A serine at the start of a helix marked the spot where two loops of the starting nanobody met their target, an anti-sigma factor antagonist from Streptomyces. We have no binding measurements here: every structure and every outcome came from a predictive model.

The target sequence: MVAQVVAQEGGADVVALVGEIDYDSAQVFSDCLLDRLADAAGGEGGPRPCRVVLDLSAMGFMDSYGLSRVLAHERLLRASGGWLRLAAPHGQTRRLLETTGMEDVLPVHPDVPSALAGADRPGPAESL

The starting nanobody: EVQLVESGGGLVQAGGSLRLSCVASGINIENRILAWYRQPPGNERDWVATIVIEFEFYADSVKGRFTVSRDNAKNTLYLQMNSLEPEDTATYYCWDYKTDIWGQGTLVTVSS

Co-folded model of the target and the binder:
């Protein structure tokens, strides 16, 4: 599994996830997101909100542990005053998000431009 | 063989409470994605609640009234339903994402 910042657009990082996220690989994802949080907190201009689009177009598989790590980091970014948005889920990952009700909880978008542009639906759990 | 068996449904007056159980066999429910769905008479199956390891999520229509939980020692998923309304009348199903197995359902009827 690979997690890499591939673009920075309008104050947000686009992080591409490639391969599979599960118990053994989720640390790669977590390390990438924690690095983004640290960069946002310690930048030379002072702390700023951490904003991330996860590009899932190359994600082949996500299990329960992978989803729990995505949810945990969404809460951390939201607590920073930022956000975490998902873009371009497909195949098994799309089915996971649809059938578990996560599309009502996480900001899921059909592509990266849509995720960058806006704010169609924040998760209904932002007050929890 | 994987089985999910719901129980605890019945007739209850509006404002009442029920606790549904879903006993699993053939799988260990620890560290899984499990959900409750409901199917009102003559309607489609609607999502109610999902548990993802330590996270719990709810449909807007049940937030604050319903609680999903699991007891790993009993291999059992629960749905505590409080402040029941006639609109909660449905057959309730538990579901395991990984195996795509559903229970046979338990009927909840809420009378006004």
């Amino acid at each position: 599994m690979v997690a890499q910042v591939v673009a920075q657009e309008g104050g947000a990082d686009v992080v591409a996830l490639v391969g599979e996220i599960d118990y053994d690989s989720a640390q790669v994802f977590s390390d990438c997101l924690l690095d983004r949080l640290a960069d946002a907190a310690g930048g030379e201009g002072g702390p700023r909100p951490c904003r991330v689009v996860l590009d899932l177009s190359a994600m082949g598989f996500m299990d329960s542990y992978g989803l729990s790590r995505v949810l945990a980091h969404e809460r951390l970014l939201r607590a920073s005053g930022g956000w975490l948005r998902l873009a371009a889920p497909h195949g098994q990952t799309r089915r996971l998000l649809e059938t578990t009700g996560m599309e009502d909880v996480l900001p899921v978008h059909p592509d990266v431009p849509s995720a960058l542009a806006g704010a169609d639906r924040p998760g209904p759990a932002e007050s929890l | 063989e994987v089985q999910l068996v719901e129980s605890g449904g019945g007739l209850v007056q509006a404002g009442g409470s029920l606790r549904l159980s879903c006993v699993a066999s053939g799988i260990n429910i620890e560290n899984r994605i499990l959900a409750w769905y409901r199917q009102p008479p003559g309607n489609e199956r609607d999502w109610v609640a999902t548990i993802v390891i330590e996270f719990e999520f709810y449909a807007d229509s049940v937030k604050g009234r319903f609680t999903v939980s699991r007891d790993n020692a009993k291999n059992t998923l629960y749905l505590q339903m409080n402040s029941l309304e006639p609109e909660d009348t449905a057959t309730y199903y538990c579901w395991d994402y990984k195996t795509d197995i559903w229970g046979q359902g338990t009927l909840v009827t809420v009378s006004s």

Residues are numbered sequentially along each chain, without an antibody numbering scheme. The nanobody's CDR1 and CDR2 loops converged on the target's Ser64, with CDR2 continuing along that helix, while CDR3 lay against a second helix bearing Arg95 and Thr99. Each round made swaps in the baseline, the best design up to that point. Swapped residues always belong to the nanobody, and the residues they touch to the target.

Round one changed Ile53 to Arg in CDR2, where the isoleucine rested on Ser64, Tyr65 and Ser68. The variant ranked worse. The model could not place it with confidence, perhaps because a long, positive side chain suits this spot near the target's Arg69 less well than a compact, nonpolar one.

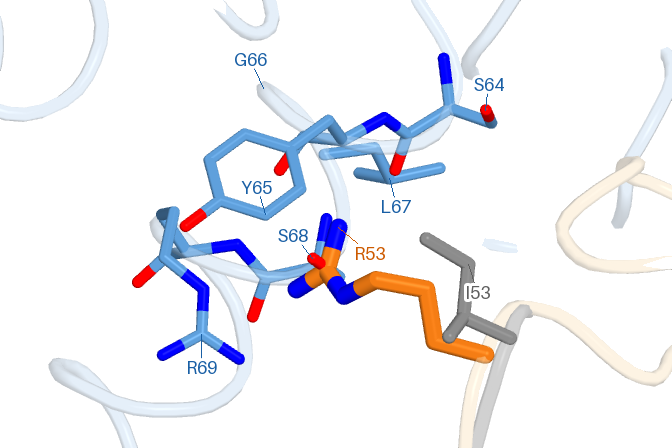
Ile53 to Arg overlaid on the earlier pose near Ser64, Tyr65 and Arg69, with the old side chain gray, the new one orange and target residues blue. Only one of the repeated predictions is pictured each time, with dashes for its possible hydrogen bonds; the description keeps to bonds found in a majority of the models.

Round two took Glu56 to Leu, at a CDR2 position with no consistent target contact. This was computed to be unfavorable. No reliable pose emerged, and the contacts offered no explanation.

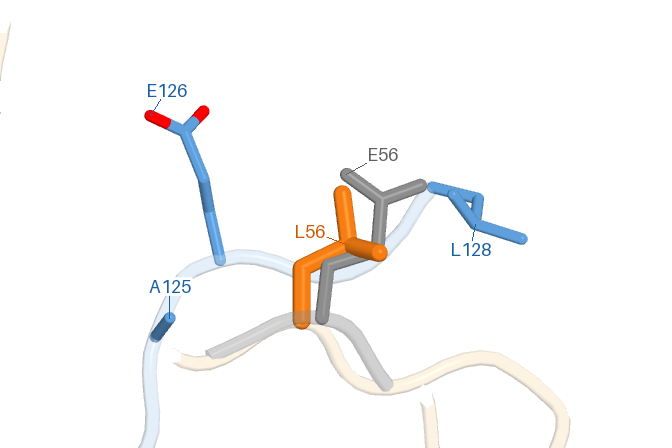
Glu56 to Leu, with the target's Ala125, Glu126 and Leu128.

In round three the swap was Phe57 to Thr, replacing a CDR2 ring that leaned on Leu71, Met102 and Val105. By the model, the result was far more likely to bind, and it became the baseline. Threonine gave up Leu71 but kept the other two, while the nanobody's Trp47 reached Asp104 and its Val52 reached Ser64. Trimming the ring may have let the surrounding surface settle closer.

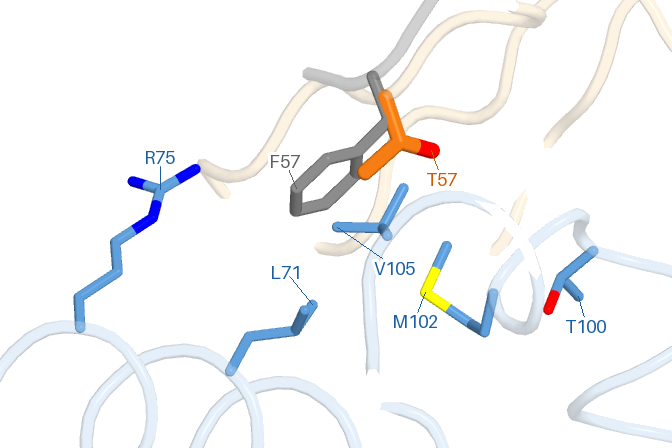
Phe57 to Thr beside Leu71, Met102 and Val105.

Round four paired Phe55 to Glu with Tyr97 to Val. In CDR2, Phe55 covered Ser68, Leu71, Ala72 and Arg75; in CDR3, Tyr97 hydrogen-bonded to Gln92 and lay on Leu96. The pair ranked far worse, with no dependable pose. Each swap removed an aromatic ring from a partly nonpolar patch, so either could have been responsible.

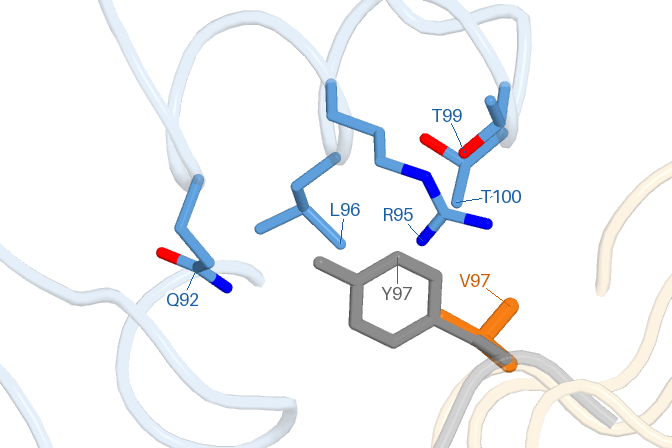
Tyr97 to Val, overlaid on the earlier pose near Gln92, Arg95 and Leu96.

Ile53 to Arg returned in round five, now alongside Thr57, with the isoleucine still on Ser64, Tyr65 and Ser68. It was expected to hurt badly. The placement was again uncertain, suggesting that the change at position 57 had not made arginine easier to accommodate.

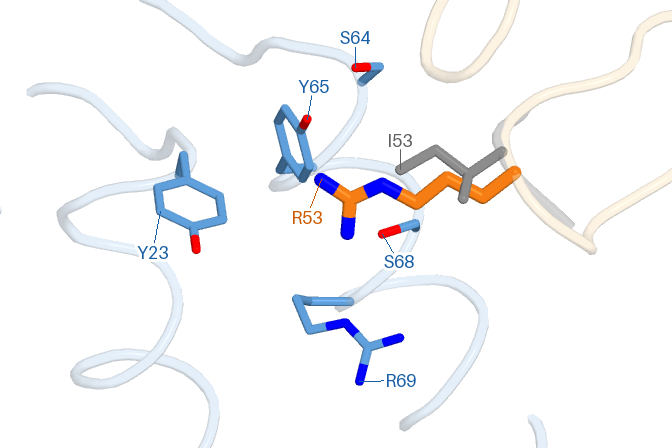
Ile53 to Arg, overlaid on the earlier pose among Tyr23, Tyr65 and Arg69.

Round six combined Thr50 to Asn and Ile53 to Thr. Thr50, in CDR2, hydrogen-bonded to the backbone of the target's Thr100 and nestled against it and Met102, while Ile53 held its patch around Tyr65. The combination was computed to be strongly unfavorable and gave no trustworthy pose. Asparagine may have upset the hydrogen-bond geometry, or threonine may have offered Tyr65 too little nonpolar surface.

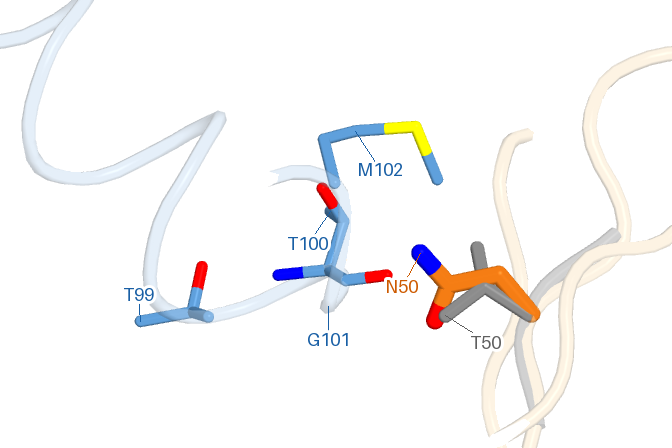
Thr50 to Asn, overlaid on the earlier pose by Thr100, Gly101 and Met102.

Next came Glu56 to Pro with Tyr97 to Arg. The glutamate only grazed Arg75, and the tyrosine met Gln92 and Leu96. This design was far less likely to bind, by the model, and its position was unresolved. Proline removes a backbone hydrogen-bond donor, and arginine would bring positive charge near the target's Arg95; either could have mattered.

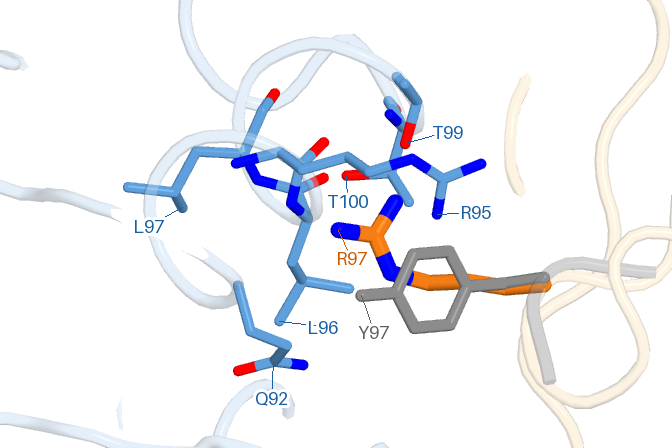
Tyr97 to Arg, overlaid on the earlier pose near Gln92, Arg95 and Leu96.

Round eight tried Tyr97 to Trp alone, replacing the side chain that bonded to Gln92 and rested on Leu96. It ranked worse. Tryptophan lay against Arg95 and Leu96 without the hydrogen bond. Its larger ring system may have fitted the helix less comfortably, though the contacts did not settle the cause.

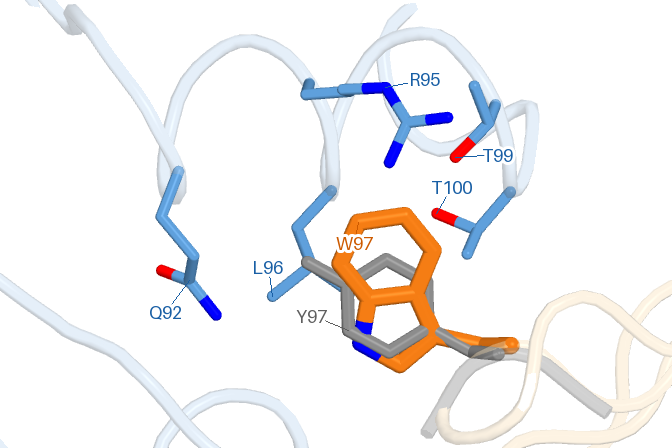
Tyr97 to Trp, with Gln92, Arg95 and Leu96.

Round nine made two CDR3 swaps, Trp95 to Tyr and Asp100 to Arg. The tryptophan sat on the target's Thr99, and the aspartate just brushed its Arg95. Together they were expected to hurt a great deal, and the model found no convincing arrangement. Less cover for Thr99 and repulsion between arginines were both plausible causes.

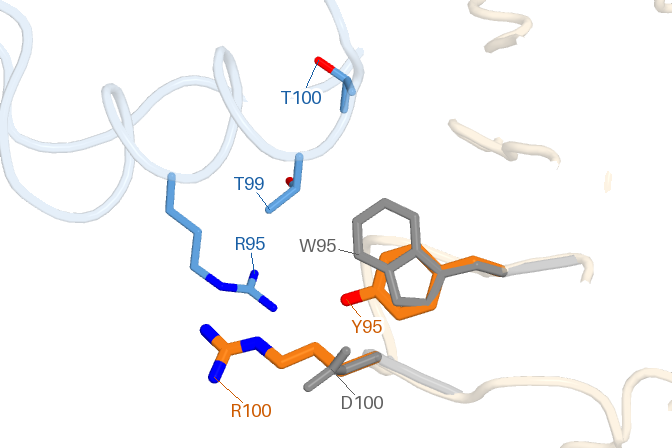
Trp95 to Tyr and Asp100 to Arg, overlaid on the earlier pose by the target's Arg95, Thr99 and Thr100.

In round ten, Val52 to Phe enlarged a CDR2 residue tucked among Ser64, Leu67, Ser68 and Leu71. The variant ranked far worse. It had no reliable pose; a space so closely lined around valine probably lacked room for a ring.

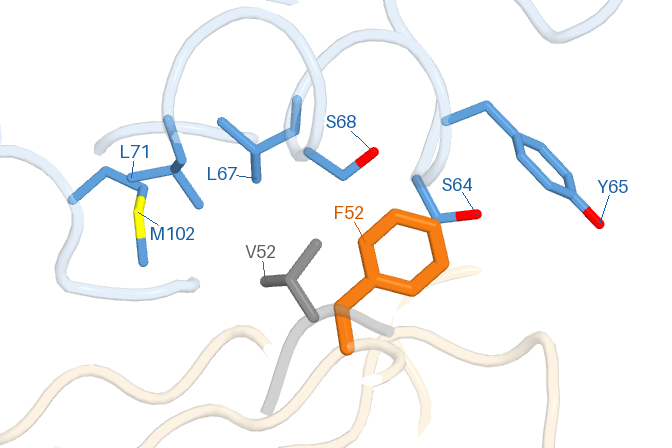
Val52 to Phe, overlaid on the earlier pose among Ser64, Leu67, Ser68 and Leu71.

Round eleven changed Ile33 to Thr in CDR1, where isoleucine touched Ser64 and Thr100. The swap was computed to be very unfavorable. Threonine kept Thr100 and hydrogen-bonded to Ser64, but the backbone hydrogen bond between the nanobody's Asn31 and that serine disappeared. One polar link seems merely to have replaced another, at the cost of nonpolar surface.

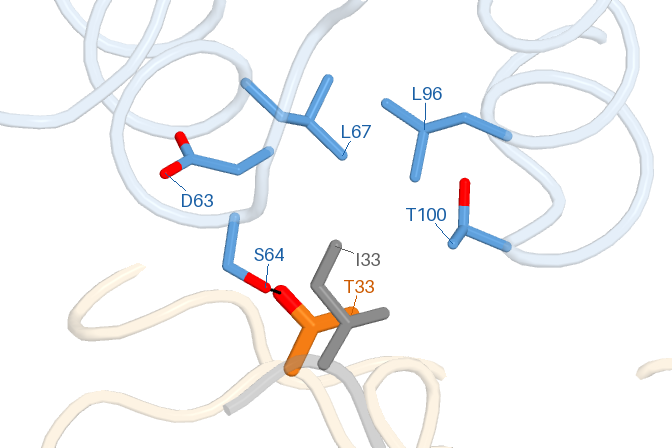
Ile33 to Thr beside Ser64 and Thr100.

Ile33 to Asn followed, at the same spot against Ser64 and Thr100. By the model, binding became much less likely, and no pose was dependable. Taken with threonine, this suggested that the position prefers a hydrophobic side chain.

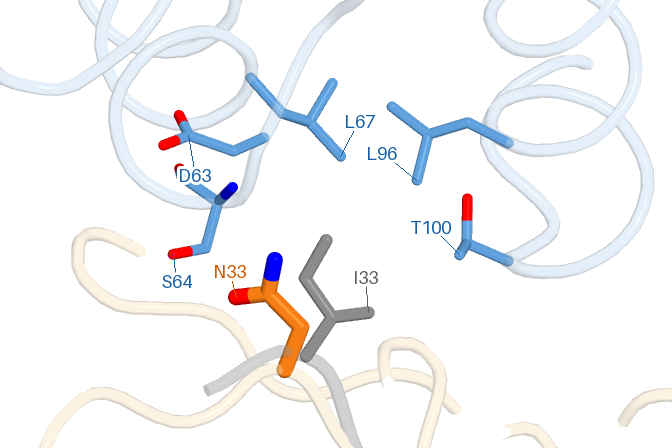
Ile33 to Asn, overlaid on the earlier pose near Ser64, Leu96 and Thr100.

Round thirteen joined Glu56 to Leu with Tyr97 to Phe. Glu56 hardly reached Arg75, while Tyr97 had its bond to Gln92 and its contact with Leu96. The pair ranked far better and became the baseline. Phenylalanine lay on Arg95 and Leu96, so the Gln92 bond was evidently dispensable here.

Leu56, meanwhile, lay along the target's C-terminal tail, touching Glu126, Ser127 and Leu128 and making a backbone-to-backbone hydrogen bond with Glu126. The nanobody's Glu54 made another with Leu128, its Ile51 touched Leu128, and its Phe55 reached Ala125. Its contacts from Ile33 to Thr100, Trp47 to Asp104 and Val52 to Ser64 were lost. Removing a negative charge near Glu126 may have let the tail pair with CDR2. Still, Leu56 alone had ranked worse on the starting design, so neither swap could take sole credit.

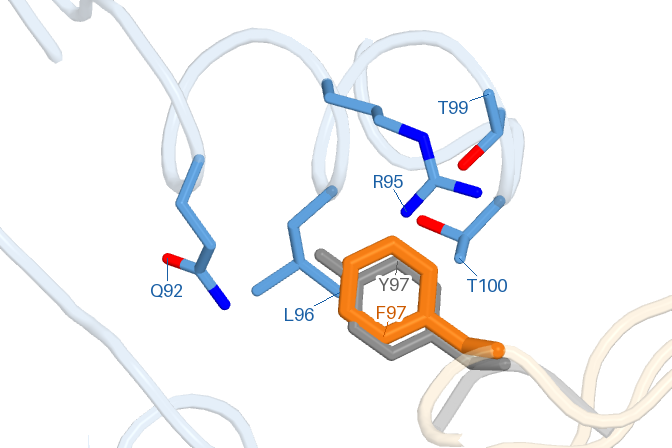
Tyr97 to Phe, with Gln92, Arg95 and Leu96.

Round fourteen put Ile53 to Arg into this baseline, where the isoleucine touched Ser64 and Tyr65. It was expected to hurt severely. The pose became uncertain, so the added tail contacts apparently could not compensate.

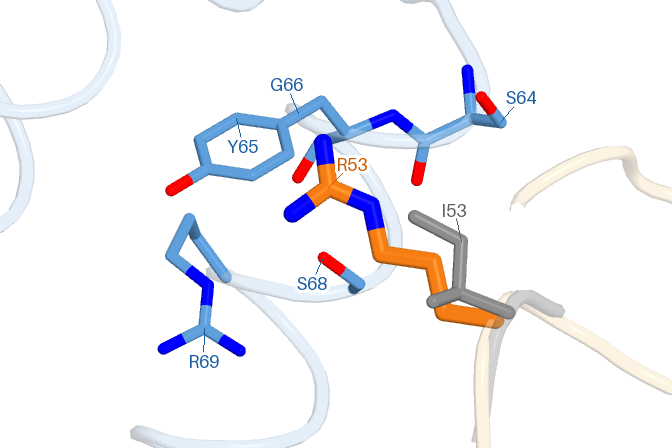
Ile53 to Arg, overlaid on the earlier pose near Ser64, Tyr65 and Arg69.

Round fifteen coupled Asn28 to Thr, at a CDR1 position without a steady contact, with Ile53 to Arg over Ser64 and Tyr65. The design ranked far worse and could not be placed reliably. Arginine alone had done as much, leaving the effect of Thr28 unknown.

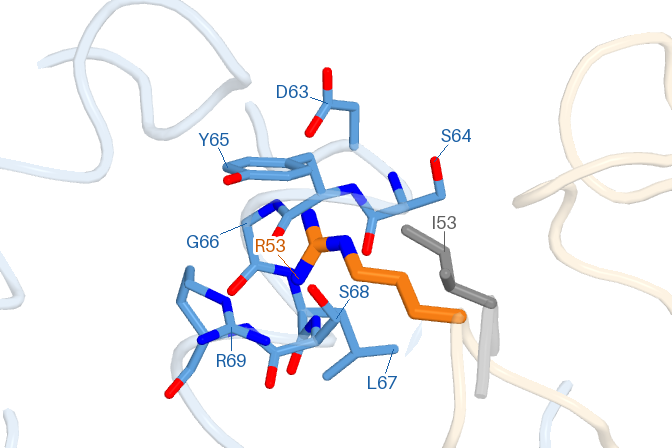
Ile53 to Arg, overlaid on the earlier pose by Asp63, Ser64, Tyr65 and Arg69.

Round sixteen made Tyr58 to Phe, at a CDR2 residue lying against Glu126. The variant ranked about the same, and the baseline kept its tyrosine. Phenylalanine held the contact, while the nanobody's Ile33 picked up Leu96 and its Phe97 picked up Gln92. The hydroxyl seemed to contribute little.

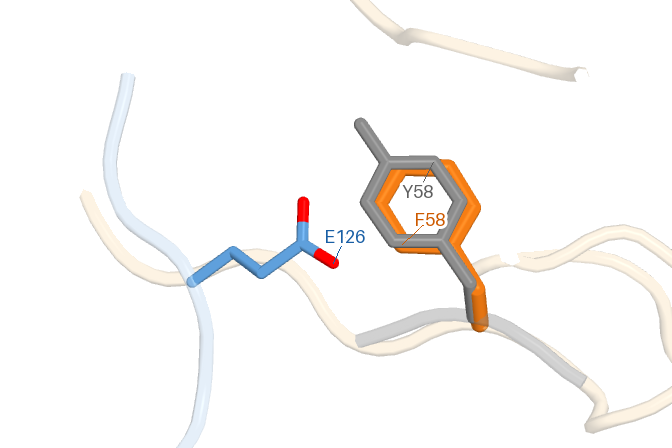
Tyr58 to Phe against Glu126.

In round seventeen, Phe55 to Leu replaced the ring spanning Ser68, Leu71, Ala72, Arg75 and Ala125. This was computed to be highly unfavorable. Leucine kept the first three but missed Arg75 and Ala125. Although the nanobody's Ile33 regained Thr100, both backbone bonds to the tail vanished, along with Ile51's contact with Leu128. The ring probably helped hold the tail beside the helix.

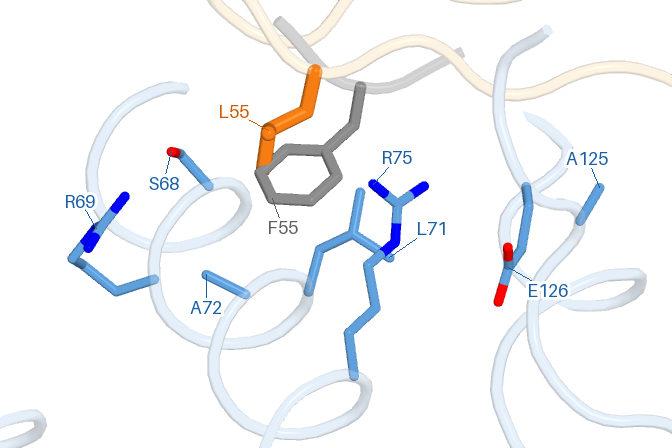
Phe55 to Leu among Ser68, Leu71, Ala72, Arg75 and Ala125.

Round eighteen brought Ile29 to Val, in CDR1 with no regular target partner, together with Ile53 to Arg at the Ser64 and Tyr65 patch. The model made this variant far less likely to bind and gave it no firm pose. The arginine was the likelier cause, given how it had fared alone.

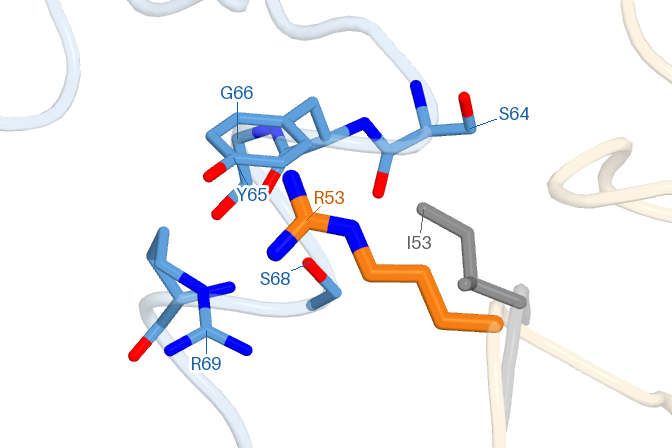
Ile53 to Arg, overlaid on the earlier pose beside Ser64, Tyr65 and Ser68.

Round nineteen combined Arg32 to Ala, at a CDR1 residue skimming Ser64, with Ile53 to Arg, where isoleucine met Ser64 and Tyr65. It ranked worse. This time a pose held, with Ala32 still skimming Ser64 and Arg53 lying on Ser64, Tyr65 and Ser68. The nanobody's Val52 traded Ser68 and Leu71 for Ser64, its Ile33 gained Leu96, and its Phe97 gained Gln92. Removing one positive charge may have partly offset adding another.

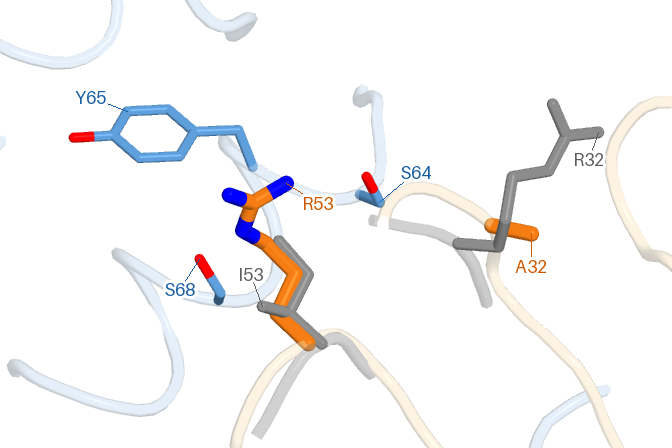
Arg32 to Ala and Ile53 to Arg, with Ser64, Tyr65 and Ser68.

The best design overall came from round thirteen, carrying Glu56 to Leu, Phe57 to Thr and Tyr97 to Phe. It ranked far better than the start, with a confidently predicted interface.

Its sequence: EVQLVESGGGLVQAGGSLRLSCVASGINIENRILAWYRQPPGNERDWVATIVIEFLTYADSVKGRFTVSRDNAKNTLYLQMNSLEPEDTATYYCWDFKTDIWGQGTLVTVSS

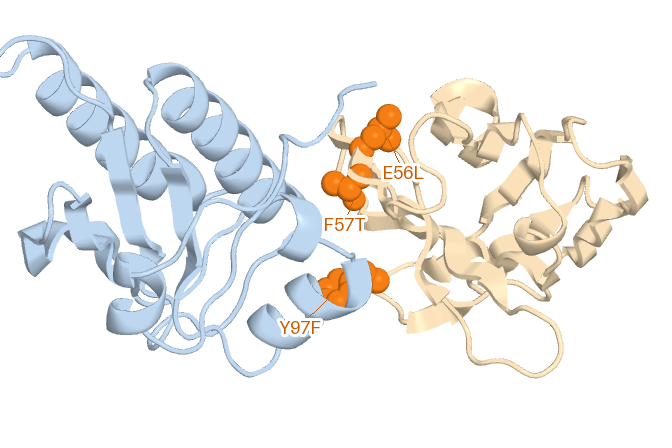
The final complex, with the target pale blue, the nanobody pale orange and the changed side chains as orange spheres.

For this target, the predictions favor a closely fitted, largely nonpolar CDR2 along the helix that begins at Ser64. On the nanobody, that means a small Val52 against Leu67 and Leu71, a hydrophobic Ile53 on Tyr65, an aromatic Phe55 reaching Arg75 and Ala125, and a compact Thr57 by Met102 and Val105. In CDR1, they favor isoleucine at 33. Leu56 along the target's tail and Phe97 on its Arg95 and Leu96 were favored as a pair, on a design already carrying Thr57. Position 58 accepted either tyrosine or phenylalanine.

Around that core, the modelled interface kept hydrogen bonds from the nanobody's Asn31, Tyr37 and Thr50 to the target's Ser64, Thr99 and Thr100, respectively. It also kept the nanobody's Trp95 on Thr99, and salt bridges from its Glu54 and Asp100 to the target's Arg69 and Arg95. None of these nanobody residues was swapped alone, so their individual worth is uncertain. The predictions argue against arginine at 53, a bulky ring at 52 or 57, tryptophan at 97, polar side chains at 33, and giving up the ring at 55.